# Covering the helices of a NifU C-terminal domain with a nanobody

## The surface to be covered

The target is the C-terminal domain of a NifU-type protein from the NIF system, a family that helps assemble iron-sulfur clusters. The binder covers two stretches of helix, V22 to D29 and L59 to Q71, and the loops beside them, G30 to G31 and G49 to M56. What does this surface offer? There are greasy side chains (V22, L26, L61, I65, I68, M56), a tyrosine (Y25), and charged residues around them (R28, D29, R67).

Target sequence: MQDKVKENGAEQEKVKDVLDKVRPYLVRDGGNVELIGVEGGTVKVKLVGACAGCPMSKLTLKNGIERILKQEIPEVKEVVAV

The binder is a nanobody, which meets the target through three loops, CDR1, CDR2 and CDR3. Its residues are numbered sequentially along the chain.

Starting design: QVQLVESGGGSVQAGGSLRLSCAASGYTSNLFLMGWFRQAPGKEREGVAALMVADSATYYADSVKGRFTVSLDNAKNTVYLQMNSLKPEDTALYYCAAGVHLTLRPLRVSDYDYWGQGTQVTVSA

Here is the predicted structure of the unmutated complex.
Amino acid sequence: MQDKVKENGAEQEKVKDVLDKVRPYLVRDGGNVELIGVEGGTVKVKLVGACAGCPMSKLTLKNGIERILKQEIPEVKEVVAV
Amino acid sequence: QVQLVESGGGSVQAGGSLRLSCAASGYTSNLFLMGWFRQAPGKEREGVAALMVADSATYYADSVKGRFTVSLDNAKNTVYLQMNSLKPEDTALYYCAAGVHLTLRPLRVSDYDYWGQGTQVTVSA
């Protein structure tokens, strides 16, 4: 019960830290990623910006971010782009 | 520490086909993308094809679209480049490369962290 609230907050901090490491690679090319929330192993993000001349789809970016988060944070089960 | 070893280069007449292989070894669990690059004498190294490890999405230079296909065999940690309808202008040293960082530009040379030694492809008229 209290462990879930503590764990959720710790999960959100870990997710934020990983996204902060990823963000510069997006920002340099006109993109960004915003953390919307973390609940029950689901991470909600917003992929921001259009990269002119950028071939990569938002789905591929979401899948790449999901792979990174799962590697760094075992509790992450999926990432959803909103 | 990732090592990349290319093979499959050779000489072929225009219109022919070759298949390049790149075996990856070492600590490969953090690879984000794999790509093929080429460099002709006196020219800069350029991106040819790339594949995103997470979902196998593929990207191609305009000059090779419809002729080249990149694919990945996860079980063997090997990426392939199938090259069909080869032209003399495809003659180059072909490099396999791997990147560990997210990028919005999968064919940009500077986004790749590990490189193979290269395998020569020569296409005669």

Both the structures and the outcomes below are a model's predictions, and no experiment has tested them. Each design is compared with the working design, the best so far.

## The CDR1 tip and the middle of CDR3

Problem: L31→W in CDR1 goes in together with L104→Y and D111→G in CDR3. What do a larger aromatic, a tyrosine and a bare glycine do here?

Solution: Predicted binding is weaker, and the working design stays. W31 only grazes the target's R67, as L31 did. Y104 keeps L26, D29, C54 and L61 and adds a backbone hydrogen bond to D29, but G111 gives up D111's salt bridge with R28. Glycine has no side chain to replace that charge, which may contribute; the three edits cannot be separated.

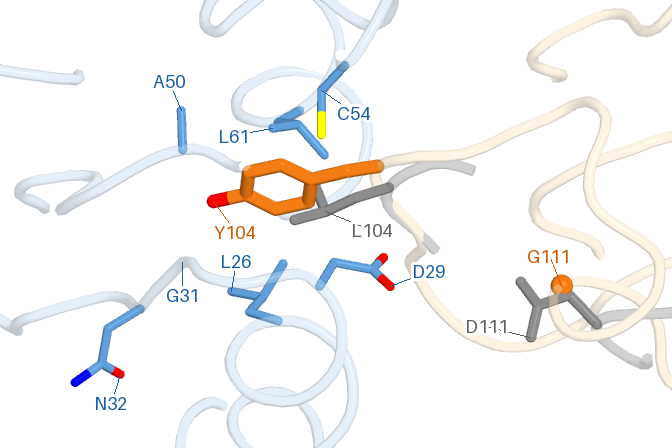
Close-up of L104→Y and D111→G, with the old side chains gray, the new ones orange and target residues L26, D29, G31, N32, A50, C54 and L61 blue. These views use one predicted model apiece and draw its polar contacts as dashes; some don't hold up in repeat predictions, and the text doesn't count them.

Problem: S29→N in CDR1 is paired with L102→D in CDR3. Can residue 102 carry a charge?

Solution: This design is predicted to bind far worse, so neither edit is kept. In the working design, L102 lies among the target's V22, L26, L61 and I65, while the backbone of S29 hydrogen-bonds to R67 and Q71. The model finds no reliable placement for the new pair, so there are no new contacts to read. A likely reason is that D102 would put a negative charge among greasy side chains, though S29→N may share the blame.

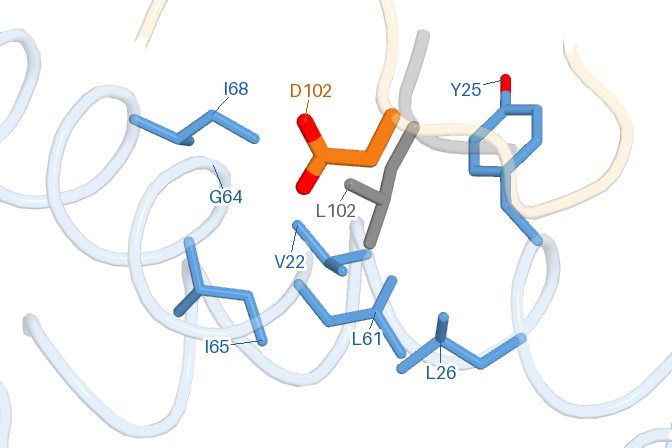
Close-up of L102→D, the variant laid onto the earlier design's pose, with target residues V22, Y25, L26, L61, G64, I65 and I68.

## CDR2 and the far side of CDR3

Problem: A54→M in CDR2 and P106→Y in CDR3 both enlarge a side chain. Is there room?

Solution: Predicted binding is much weaker, and the working design is unchanged. A54 is a small residue against the target's N63 and R67, and P106 rests on P55 and M56. With both enlarged, the model no longer settles on a pose. Crowding is a plausible inference, but which edit matters more is unknown.

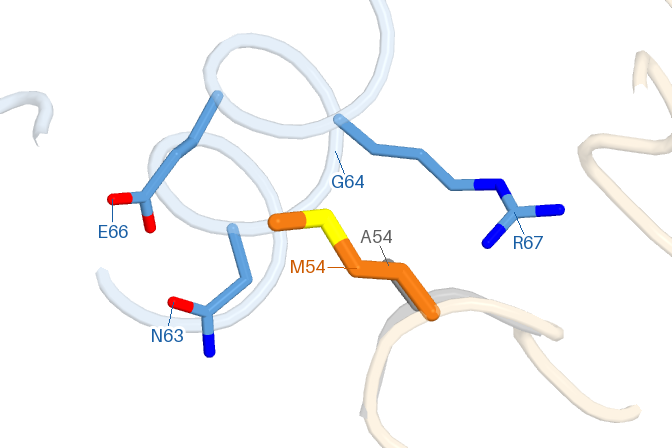
Close-up of A54→M, the variant laid onto the earlier design's pose, with target residues N63, G64, E66 and R67.

Problem: T103→L and P106→S sit close together in CDR3. One gains grease, the other loses it. What is the net effect?

Solution: The design is predicted to bind far worse and is dropped. T103 makes only slight contact with R28, D29, M56 and L61, while P106 packs against P55 and M56. No trustworthy pose remains to show what replaces them. Small, polar S106 probably offers M56 less nonpolar surface than proline, but T103→L is not ruled out as a cause.

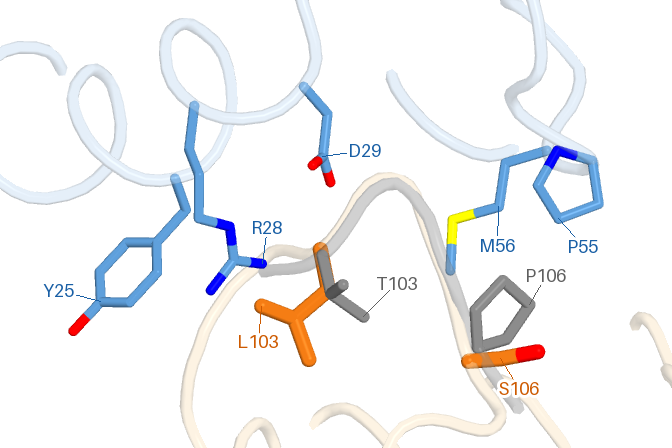
Close-up of T103→L and P106→S, with target residues Y25, R28, D29, P55 and M56.

Problem: A54→V in CDR2 arrives with L102→I and R105→N in CDR3. Two edits reshape greasy side chains and the third removes a charge. Does the interface tolerate that?

Solution: Predicted binding is stronger, and all three edits enter the working design. The contacts do not make this obvious. N105 barely meets D29, where R105 had a salt bridge, and its hydrogen bond to the backbone of A52 is gone. V54 keeps N63 but loses R67, and I102 now touches L61 and G64. In CDR1, the backbone of N30 gains a hydrogen bond to R67 as that of S29 loses its own to R67 and Q71. The gain belongs to the set, and its source is unclear.

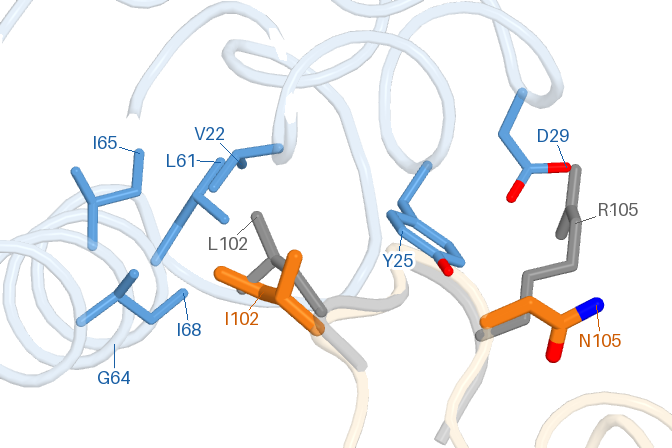
Close-up of L102→I and R105→N, with target residues V22, Y25, D29, L61, G64, I65 and I68.

Problem: H101→R and P106→L are both in CDR3. Does a longer, charged side chain still suit Y25, and can leucine stand in for proline?

Solution: The design is predicted to bind worse, so H101 and P106 remain. R101 keeps both the hydrogen bond and the packing with the target's Y25. L106, however, has no steady contact, where P106 packed on M56. M52 and Y59 in CDR2 also come away from M56. The weaker prediction fits this loss of nonpolar contact around M56, although I102 gains V22 and I68.

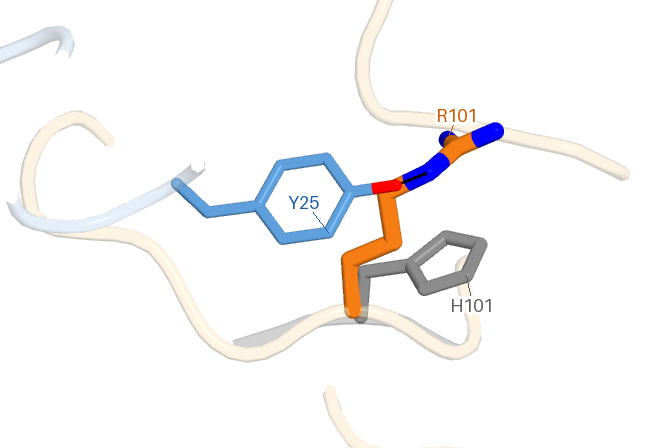
Close-up of H101→R, with target residue Y25.

## The CDR2 edge and CDR1's residue 32

Problem: A57→L and Y59→W both add bulk to CDR2. Does more greasy surface mean more contact?

Solution: No: predicted binding is weaker, and the working design holds. L57 does reach M56 as well as T60. But W59 leaves M56, where Y59 packed, and only brushes T60, while M52 also loses M56. The added size seems to shift contacts rather than add them, and the two edits cannot be told apart.

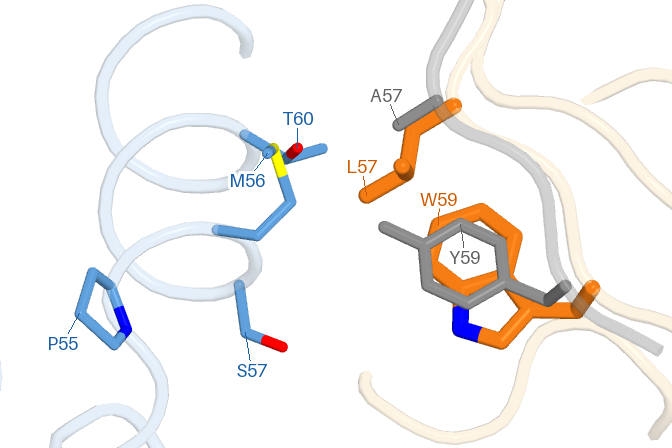
Close-up of A57→L and Y59→W, with target residues P55, M56, S57 and T60.

Problem: Y59→K in CDR2 comes with T103→Y in CDR3. What if an aromatic ring leaves one loop and appears in another?

Solution: This pair is predicted to bind worse and goes no further. Y103 packs on the target's Y25, a new contact. K59 holds nothing steadily, M52 loses M56, and L104 loses L26. A charged lysine is a poor match for nonpolar M56, which may explain part of the result.

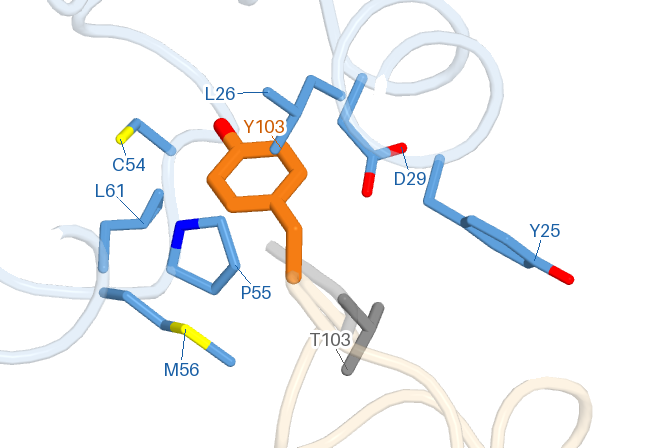
Close-up of T103→Y, with target residues Y25, L26, D29, C54, P55, M56 and L61.

Problem: F32→L in CDR1 trades a ring for a smaller greasy side chain, and N105→R in CDR3 restores the arginine. What do they do together?

Solution: The design is predicted to bind better, and both edits are carried forward. L32 still packs on R67 and I68, giving up only G64. R105 regains its packing and salt bridge with D29, a natural pairing of opposite charges. That probably helps, but the share due to L32 is not isolated, and N30's backbone bond to R67 is lost.

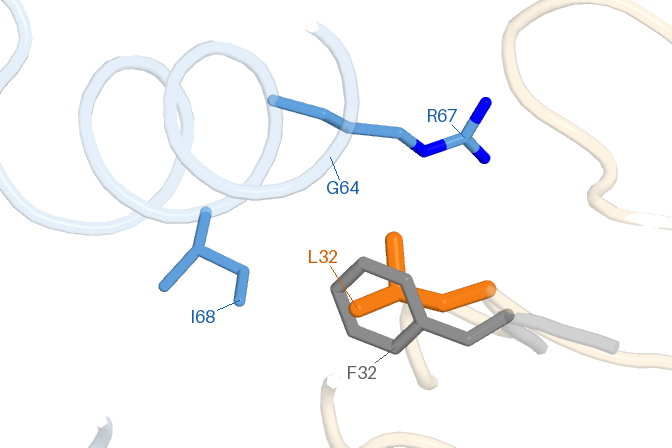
Close-up of F32→L, with target residues G64, R67 and I68.

## Residue 102, D55 and the charged positions

Problem: I102→M and D111→E lengthen two CDR3 side chains. D111→E keeps the negative charge. Is that enough to keep the arrangement?

Solution: Predicted binding is much weaker, and the working design stays. The nanobody also sits differently on the target. M102 touches V22, Y25 and G64, and its backbone bonds to R67. E111 leaves R28 for a salt bridge with R67 and a hydrogen bond to Q71. Because the whole pose moves, neither edit can be judged by itself.

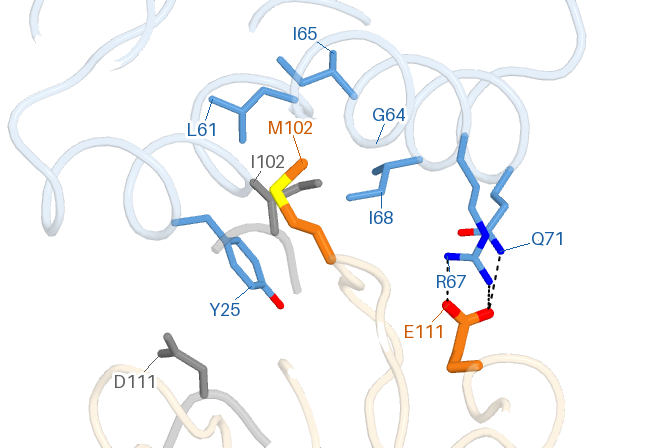
Close-up of I102→M and D111→E, with target residues Y25, L61, G64, I65, R67, I68 and Q71.

Problem: D55→L in CDR2 and H101→I in CDR3 replace two polar side chains with greasy ones. Are the polar groups needed?

Solution: This design is predicted to bind far worse, and both edits are left behind. D55 hydrogen-bonds to the target's T60, and H101 to Y25. Neither leucine nor isoleucine can hydrogen-bond through its side chain, so losing both bonds is a reasonable explanation. The model gives no dependable pose to confirm it.

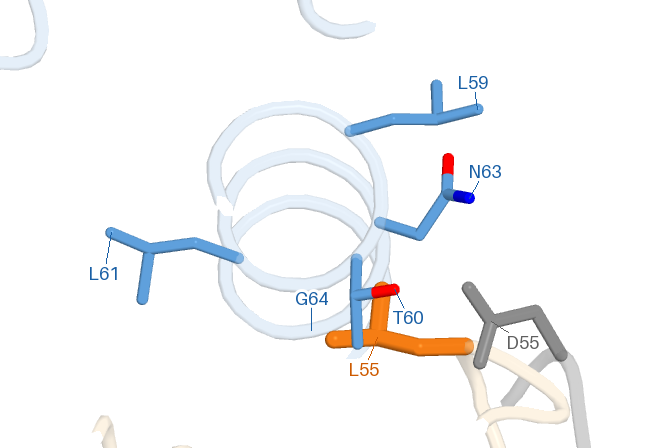
Close-up of D55→L, the variant laid onto the earlier design's pose, with target residues L59, T60, L61, N63 and G64.

Problem: D55→P in CDR2 is joined by I102→L in CDR3, which brings back the starting residue. How does the pair fare?

Solution: Predicted binding is weaker, so D55 and I102 stay. P55 packs on N63 but has no side chain able to hydrogen-bond to T60, and V54 lets go of N63. L102 remains on greasy ground, meeting G64, I65 and I68. The lost bond at T60 is the likelier cause, but this is an inference.

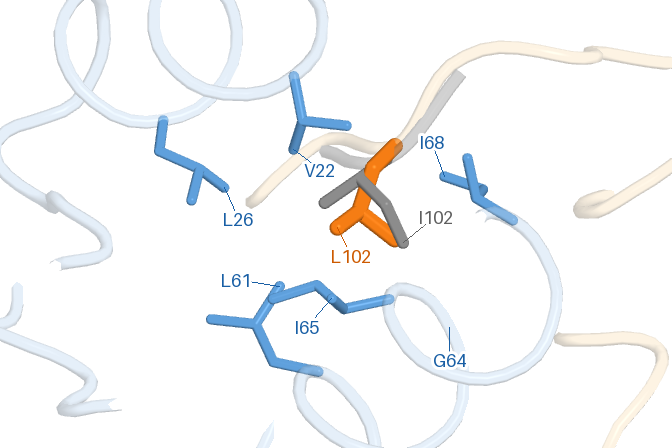
Close-up of I102→L, with target residues V22, L26, L61, G64, I65 and I68.

Problem: D55→N in CDR2 and R105→H in CDR3 are milder swaps. Is a similar shape sufficient?

Solution: The design is predicted to bind worse and is not adopted. N55 keeps the hydrogen bond to T60 but not the packing. H105 touches D29 and C54 without R105's salt bridge. Weaker charge pairing with D29 may matter, yet it cannot be decisive alone, since N105 also lacked that bridge in a design with stronger predicted binding.

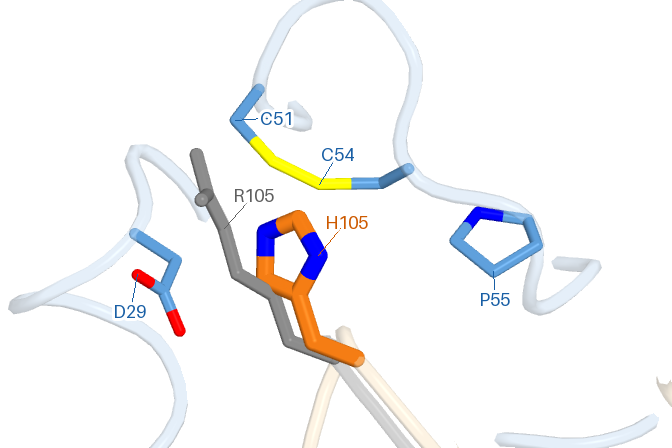
Close-up of R105→H, with target residues D29, C51, C54 and P55.

## The greasy centre and its surroundings

Problem: V54→A in CDR2 restores the small starting residue, while I102→M in CDR3 tries a long, flexible one. Do they fit together?

Solution: Predicted binding is stronger, and this becomes the working design. M102 packs on V22, M56, L61, G64 and I68, a wider spread than I102 had. A54 touches N63 and R67, and D55 adds packing and a hydrogen bond to N63. Methionine's length and greasy character plausibly suit this patch, though A54 may contribute as much.

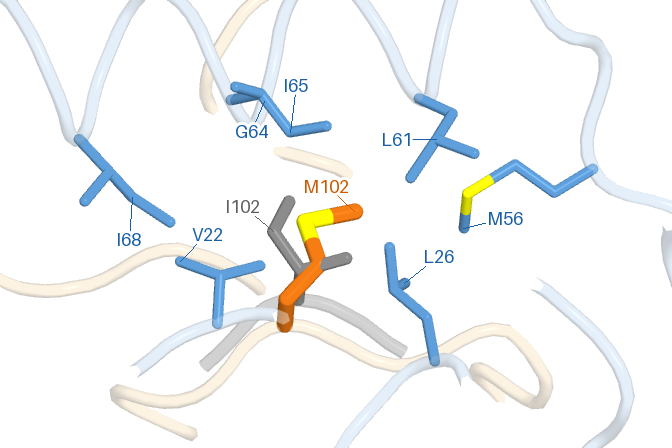
Close-up of I102→M, with target residues V22, L26, M56, L61, G64, I65 and I68.

Problem: L32→F in CDR1 returns the ring, and Y59→Q in CDR2 removes one. Which way does the balance tip?

Solution: It tips down: the design is predicted to bind worse, and L32 and Y59 remain. F32 only skims G64 and R67, where L32 packed on R67 and I68. Q59 has no steady contact, where Y59 packed on P55 and M56. M102 gains L26 and I65 but loses M56, as does P106. Polar glutamine probably suits the P55 and M56 patch less well than tyrosine.

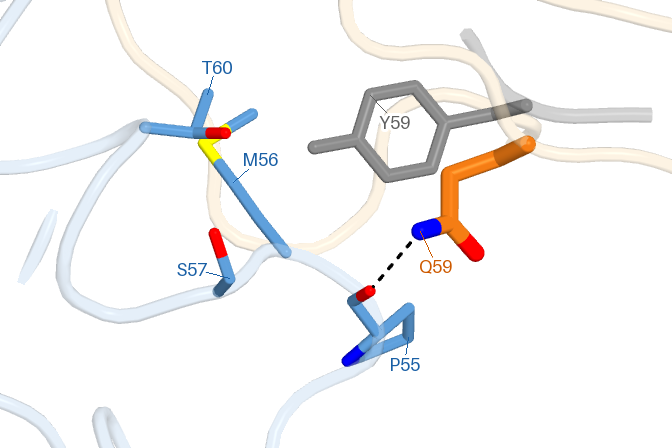
Close-up of Y59→Q, with target residues P55, M56, S57 and T60.

Problem: L33→A in CDR1 trims a residue with no steady contact, and D111→S in CDR3 removes a charge that pairs with R28. Can that salt bridge be spared?

Solution: Apparently so: this design is predicted to bind better, and both edits are kept. S111 touches nothing steadily, and R108 loses its salt bridge with D29. In exchange, T103 and the backbone of L104 hydrogen-bond to D29, and M102 exchanges V22 for L26. These new contacts may compensate for the lost charge pairs. A33 makes no contact either, so any effect it has would be indirect.

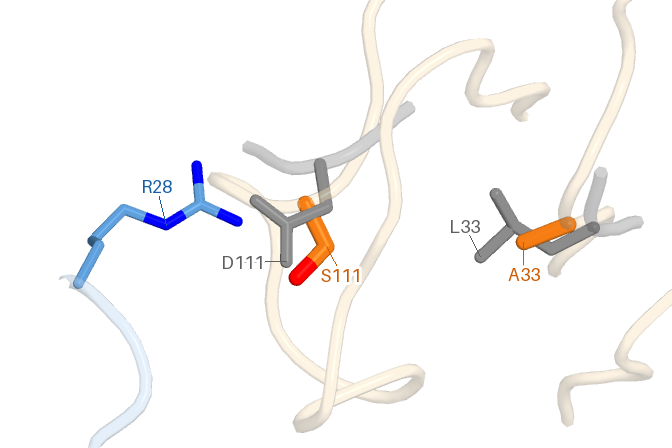
Close-up of L33→A and D111→S, with target residue R28.

This last working design is the best overall, and its binding is predicted to be far stronger than the starting design's. It differs from the start by F32→L, L33→A, L102→M and D111→S.

Best design: QVQLVESGGGSVQAGGSLRLSCAASGYTSNLLAMGWFRQAPGKEREGVAALMVADSATYYADSVKGRFTVSLDNAKNTVYLQMNSLKPEDTALYYCAAGVHMTLRPLRVSSYDYWGQGTQVTVSA

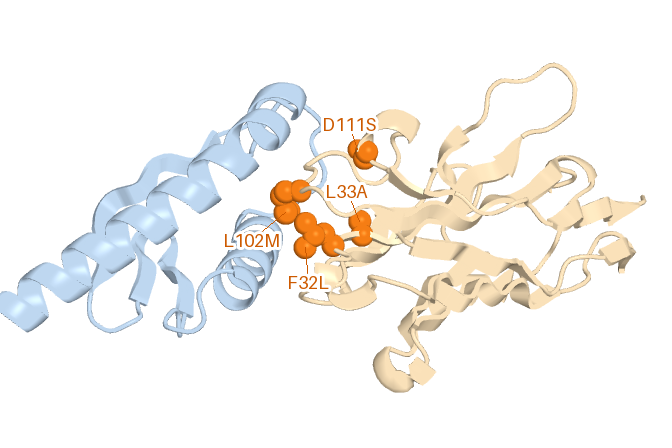
The whole complex, target pale blue and binder pale orange, with the side chains that differ from the start shown as orange spheres.

## What this target wants from a binder

What, then, do the predictions favor? Since every design combines edits, these are leanings rather than proofs.

At 102, facing L26, M56, L61 and G64, they favor a greasy side chain. Leucine, isoleucine and methionine all find contacts there, and methionine is in the best design; aspartate appears only in a far weaker one.

Around P55 and M56, keep Y59 and P106. Tryptophan, lysine and glutamine at 59, and tyrosine, serine and leucine at 106, all come with weaker predictions.

At 55, keep aspartate for T60 and N63; leucine, proline and asparagine all accompany losses. At 101, histidine serves Y25 well, while arginine and isoleucine appear only in weaker designs.

At 54, stay small: alanine and valine both occur in improved designs, methionine only in a much weaker one. At 32, leucine looks preferable to phenylalanine against R67 and I68.

Charge calls for more caution. Arginine at 105 suits D29, but asparagine was tolerated once. At 111, serine does well without a salt bridge, whereas glycine and glutamate come with losses. What to avoid, above all, is a charge in the greasy centre, bulk at 54, or the loss of D55's polar contacts.